# Substitutions in an antibody against a phage GIY-YIG protein

## The starting design

The starting design was an antibody Fv set against a GIY-YIG domain-containing protein from an uncultured Caudovirales phage. All structures and binding effects described here were computed, and none was measured. Numbering is sequential along each chain and follows no antibody scheme.

Target: MKRKLAGIYKIEHSSGYYYIGMSVSIFERWQSHYTSIKINKHSSTEFMNLWNSTKPYEWTFSIIESISITEYKKVSQLKGKELEKGFRQLLLRTERNHMSQHSITWSLNKDKKYFS

Starting design: VH: DVQLQESGPSLVKPSQTLSLTCSVTGDSVTSIPRSWIRKFPGNRLEYMGFVNYNGETYYNPSLKSRISITRDTSKNQYYLDLNSVTTEDTATYYCANGQAQYWGQGTLVTVSA VL: DIVLTQSPATLSVTPGNSVSLSCRASQSVKKNLHWYQQKSHESPRLLIKYISTSVSGIPSRFSGSGSGTDFTLSINSVETEDFGMYFCQQALDLPLTFGGGTKLEIK

Heavy-chain Gln99, in CDR-H3, hydrogen-bonded to the target backbone at Ser15 and Gly16 and lay against target Trp106. Heavy-chain Pro33 and Asn52 met target Tyr17. The light-chain loops followed the target from Ser100 to Trp106, while light-chain Lys49 formed a salt bridge with target Glu12.

## Heavy-chain Ser31Arg, Gly98Asn and Gln99Trp

Ser31 in CDR-H1 touched target Ser53, Gly98 in CDR-H3 grazed target Ser15 and Trp106, and Gln99 held the target backbone. Replacing them sharply decreased predicted affinity. No reliable pose emerged to explain why, and the start remained the working design.

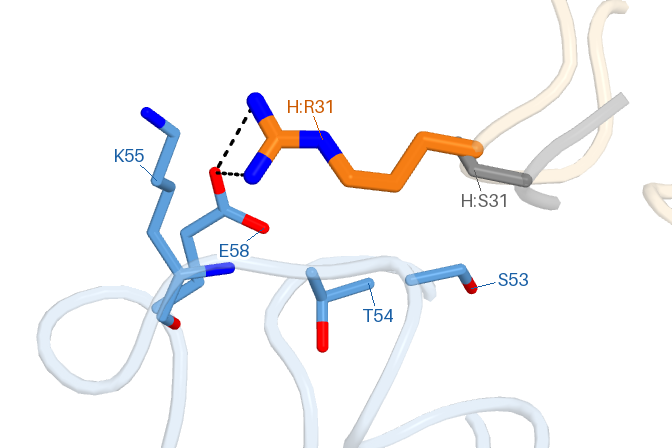
Heavy-chain Ser31Arg, with the old side chain gray, the new one orange, and target Ser53, Thr54, Lys55 and Glu58 blue. Each close-up shows one of several predicted models, with close polar atoms joined by dashes; the description keeps to bonds found in a majority of the models.

## Heavy-chain Gly98Tyr and Gln99Leu, light-chain Tyr50Phe

This candidate changed the same CDR-H3 pair plus Tyr50 in CDR-L2, which rested against target Tyr18 and His102. Computed binding went far down. The complex could not be placed with confidence, leaving the cause unresolved.

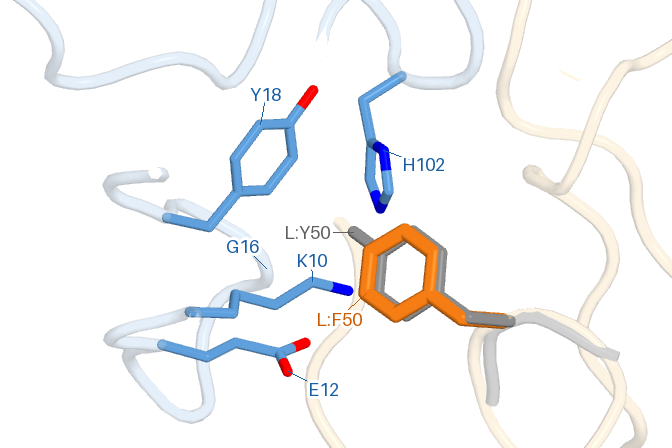
Light-chain Tyr50Phe, overlaid on the earlier pose, near target Tyr18 and His102.

## Heavy-chain Pro33Ala, Tyr53Trp and Gly98Asp

Pro33 lay against target Tyr17, Tyr53 in CDR-H2 just reached target Glu46, and Gly98 bordered target Trp106. Their replacements were predicted to destabilize the complex severely. Again there was no dependable pose, though the recurring loss of Gly98 suggested little room for a side chain there.

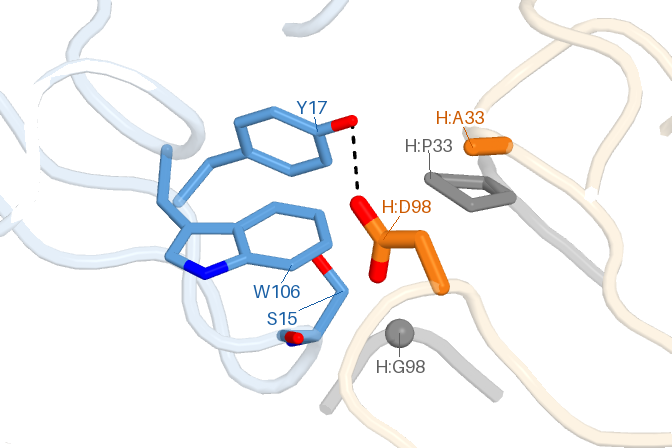
Heavy-chain Gly98Asp and Pro33Ala with target Ser15, Tyr17 and Trp106.

## Heavy-chain Gln99Glu, light-chain Tyr50Gln

Gln99 bonded to the backbone of target Gly16, and Tyr50 met target Tyr18 and His102. Predicted affinity decreased greatly, with no trustworthy pose. Glutamate lacks glutamine's side-chain hydrogen-bond donor, a possible cause that this pairing could not isolate.

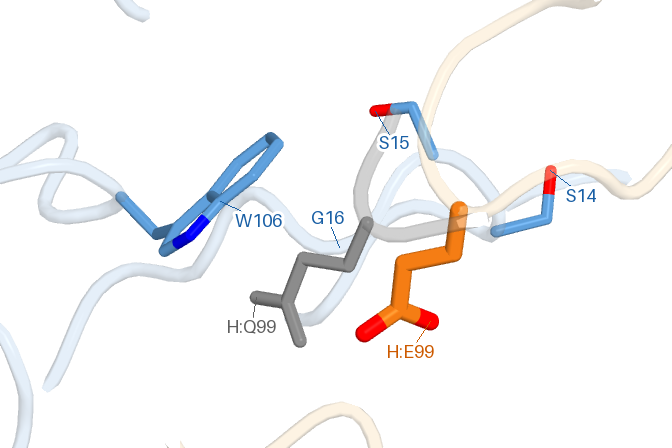
Heavy-chain Gln99Glu with target Ser15, Gly16 and Trp106.

## Heavy-chain Tyr53Ile

Tyr53, at the fringe of target Glu46, was changed alone. Computed binding held about level, and the substitution was not kept. Isoleucine found no lasting contact, suggesting that the ring contributed little at this stage.

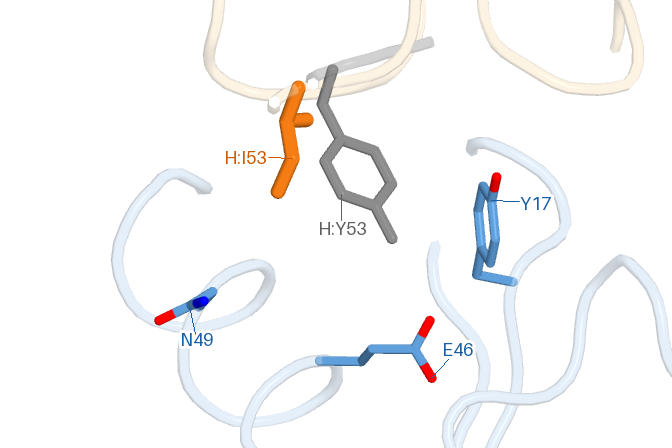
Heavy-chain Tyr53Ile near target Tyr17, Glu46 and Asn49.

## Heavy-chain Ser31Trp, light-chain Thr53Glu and Ser54Leu

Ser31 touched target Ser53, whereas the two CDR-L2 residues had no regular partner. Predicted affinity increased, and this candidate became the working design.

Heavy-chain Trp31 lay against target Ser53. Light-chain Glu53 formed a salt bridge with target Lys10, despite the like charge of target Glu12 nearby, and light-chain Leu54 stayed unengaged. The charge pair or tryptophan's broader surface may have helped, but neither was tested alone.

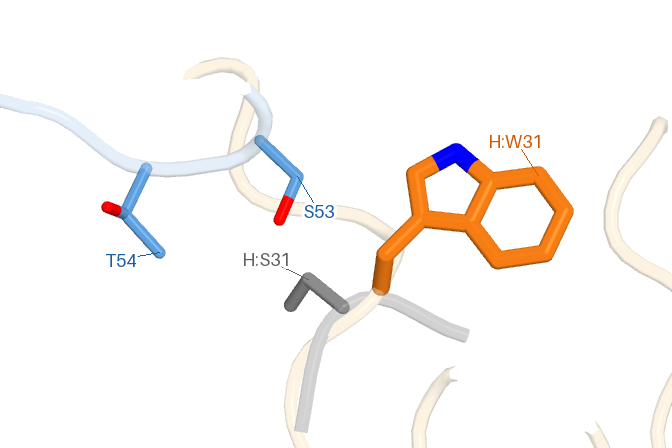
Heavy-chain Ser31Trp beside target Ser53 and Thr54.

## Light-chain Lys31Val

Lys31 in CDR-L1 leaned on target Gln101 and shared a backbone hydrogen bond with it. Valine was predicted to stabilize the complex and was carried forward.

It touched both target Gln101 and His102, although that backbone bond disappeared, as did one from light-chain Ala91 to target Trp106. A compact, branched side chain may suit this surface better than a flexible, charged one.

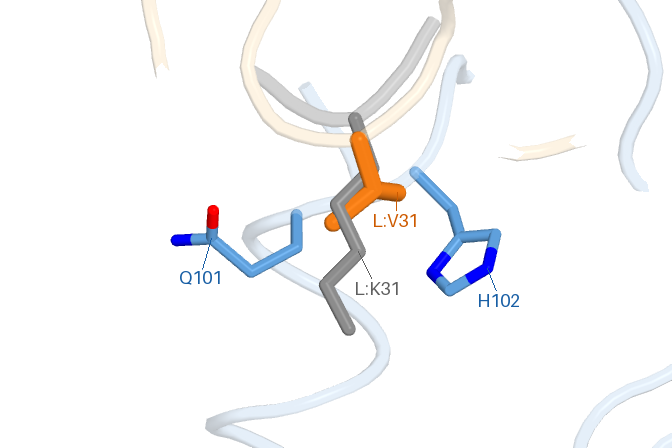
Light-chain Lys31Val against target Gln101 and His102.

## Light-chain Val31Tyr and Leu94Gln

Val31 contacted target Gln101 and His102, while Leu94 in CDR-L3 rested on target Thr105. With both replaced, computed binding went down, so neither substitution stayed.

Tyr31 kept valine's partners and restored the backbone bond, but Gln94 only skimmed the target, and light-chain Leu96 lost target Trp106. Poorer nonpolar packing in CDR-L3 may have outweighed the recovered bond.

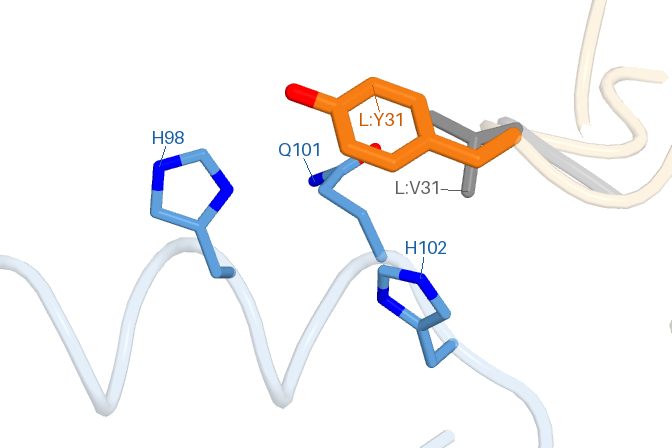
Light-chain Val31Tyr with target His98, Gln101 and His102.

## Light-chain Tyr50Ser

Tyr50 now rested on target His102. Shrinking it to serine left predicted affinity essentially unchanged, and tyrosine was retained. Ser50 hardly reached target Lys10, but new contacts may have compensated, including light-chain Asn32 against target His102 and a bond from heavy-chain Asn97 to the backbone of target Ser14.

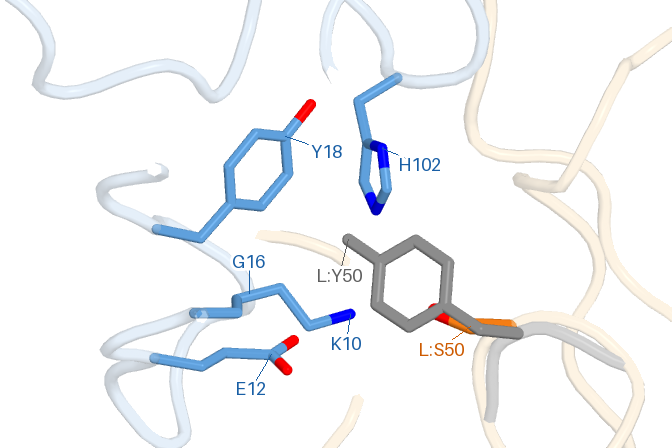
Light-chain Tyr50Ser near target Lys10, Tyr18 and His102.

## Heavy-chain Ala100Gly, light-chain Ala91Ile

Ala100 had no persistent target contact, and Ala91 in CDR-L3 brushed target Ser103 and Trp106. Computed binding went up, and both substitutions entered the working design.

Gly100 remained unengaged, while Ile91 hydrogen-bonded through its backbone to target Ser103 and Trp106. Isoleucine may have positioned its loop better, or glycine may have let CDR-H3 adjust; their contributions were not separated.

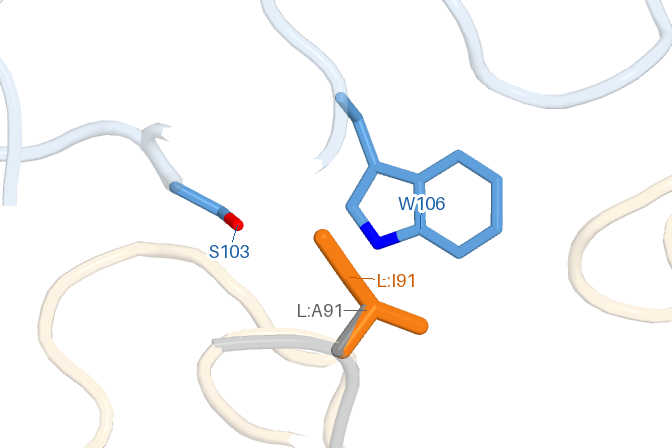
Light-chain Ala91Ile beside target Ser103 and Trp106.

## Heavy-chain Gln99Leu

Gln99 still bonded to target Ser15 and Gly16 and touched target Trp106. Leucine decreased predicted affinity and was dropped. It preserved the packing and the backbone bond to target Ser15, but lost the bond to target Gly16. This single substitution suggested that the amide mattered beyond filling space.

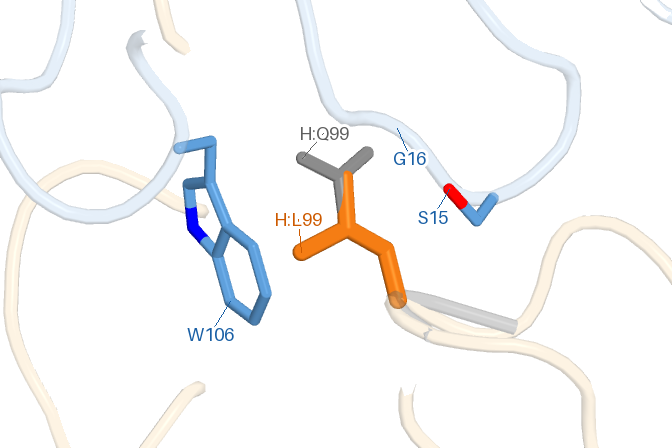
Heavy-chain Gln99Leu with target Ser15, Gly16 and Trp106.

## Heavy-chain Pro33Ala and Tyr53Ile, light-chain Leu94Phe

Pro33 met target Tyr17, Tyr53 by now hydrogen-bonded to target Glu46, and Leu94 touched target Thr105. The candidate was predicted to destabilize the complex and was set aside.

Ala33 kept its partner, but Ile53 lost the bond and Phe94 made no stable contact. Bonds from heavy-chain Asn52 to target Tyr17 and from light-chain Ile91 to target Trp106 also vanished, so the cost may have been spread across both chains.

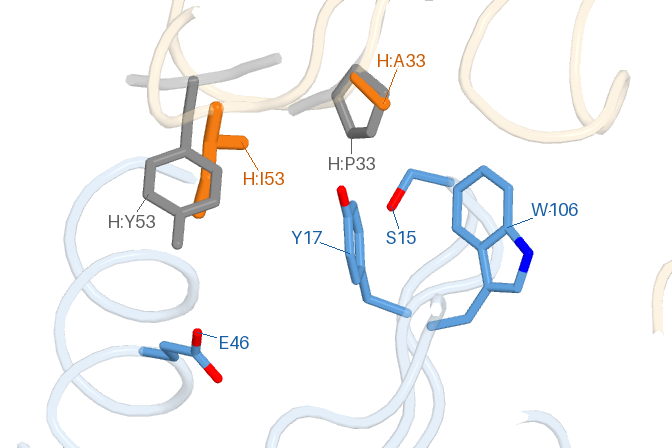
Heavy-chain Tyr53Ile and Pro33Ala near target Tyr17 and Glu46.

## Light-chain Leu96Trp

Leu96 in CDR-L3 sat against target Trp106. With tryptophan there, computed binding went down steeply, so leucine stayed.

The larger ring reached target Thr105 as well as Trp106, but light-chain Ile91 lost its bond to target Trp106, and heavy-chain Ile32 left target His13. The extra bulk probably disturbed the surrounding fit.

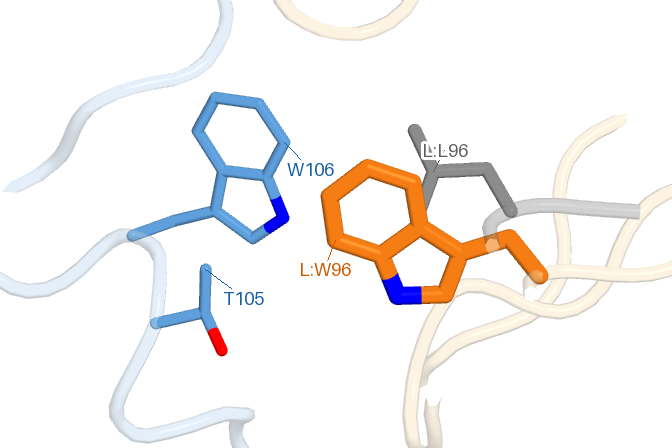
Light-chain Leu96Trp against target Thr105 and Trp106.

## Heavy-chain Phe50Ile, Asn52Asp and Tyr53Ile

In CDR-H2, Phe50 lacked a consistent partner, while Asn52 and Tyr53 hydrogen-bonded to target Tyr17 and Glu46, respectively. Predicted affinity decreased, leaving the working design in place. Ile50 reached target Trp106, but Asp52 and Ile53 disengaged. The added packing apparently could not repay the lost polar contacts.

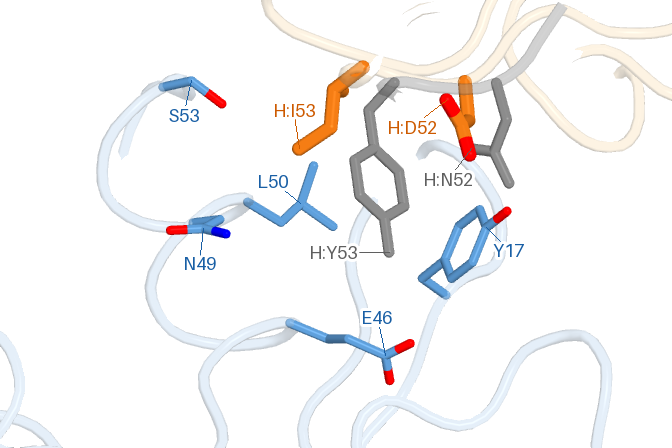
Heavy-chain Tyr53Ile and Asn52Asp near target Tyr17, Glu46 and Asn49.

## Heavy-chain Gln101Ile

This CDR-H3 glutamine lay against target Ser14. Isoleucine made little difference to computed binding and was not adopted. It kept the same contact, which suggested that an amide was unnecessary here.

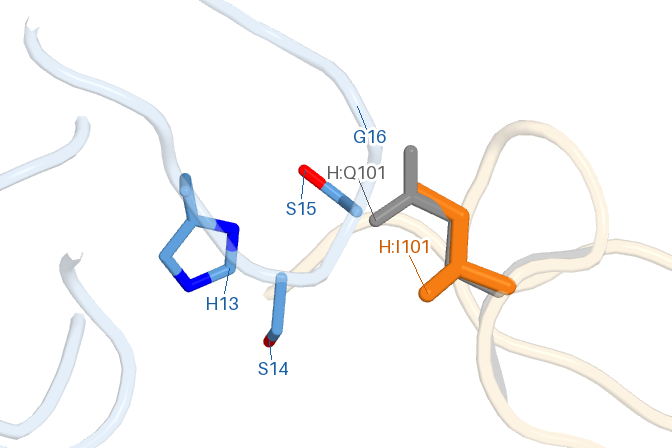
Heavy-chain Gln101Ile beside target His13 through Gly16.

## Heavy-chain Tyr53Lys and Gly98Tyr

Tyr53 bonded to target Glu46, and Gly98 lightly touched target Ser15 and Trp106. The substitutions were predicted to destabilize the complex greatly and were discarded. No credible pose showed whether lysine reached target Glu46. Crowding at heavy-chain position 98 remained plausible but unproven.

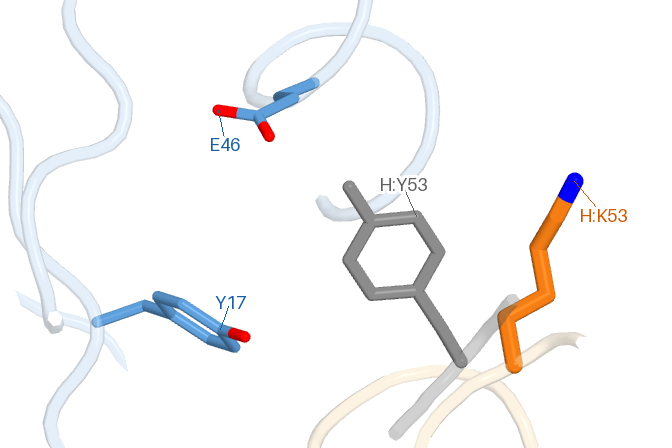
Heavy-chain Tyr53Lys, overlaid on the earlier pose, near target Tyr17 and Glu46.

## The resulting design

The best design carried heavy-chain Ser31Trp and Ala100Gly with light-chain Lys31Val, Thr53Glu, Ser54Leu and Ala91Ile. Its predicted affinity was far above that of the start, and its interface was modelled with confidence.

Final design: VH: DVQLQESGPSLVKPSQTLSLTCSVTGDSVTWIPRSWIRKFPGNRLEYMGFVNYNGETYYNPSLKSRISITRDTSKNQYYLDLNSVTTEDTATYYCANGQGQYWGQGTLVTVSA VL: DIVLTQSPATLSVTPGNSVSLSCRASQSVKVNLHWYQQKSHESPRLLIKYISELVSGIPSRFSGSGSGTDFTLSINSVETEDFGMYFCQQILDLPLTFGGGTKLEIK

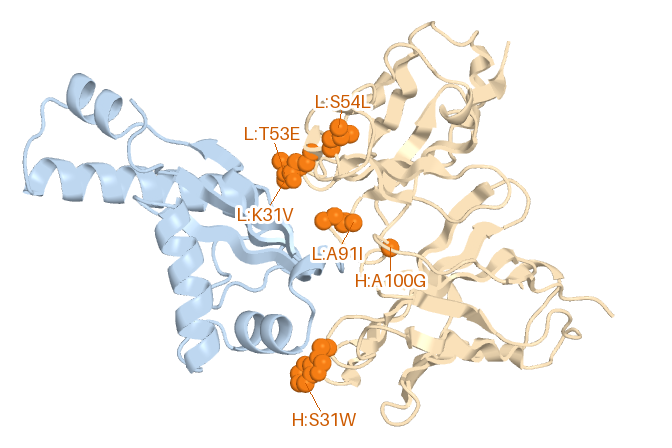
The whole final complex, with the target pale blue, the binder pale orange and side chains that differ from the start as orange spheres.

## What this target wants from a binder

The predictions favored a close fit around target Ser15, Gly16 and Trp106: glutamine at heavy-chain 99 to bond with the backbone, and moderately sized leucine at light-chain 96. They also pointed to glycine at heavy-chain 98, although it was never changed alone. Nearby, they supported keeping heavy-chain Asn52 and Tyr53 as polar partners for target Tyr17 and Glu46, and light-chain Leu94 against target Thr105.

Valine was favored over lysine at light-chain 31, facing target Gln101 and His102. Light-chain Ile91, acidic light-chain Glu53 near target Lys10, and aromatic heavy-chain Trp31 had support only within combinations. Light-chain 50 and heavy-chain 101 each tolerated a quite different side chain.

The predictions argued against enlarging heavy-chain Gly98, removing the amide of heavy-chain Gln99, putting tryptophan at light-chain 96, or trading the CDR-H2 hydrogen bonds for nonpolar contact.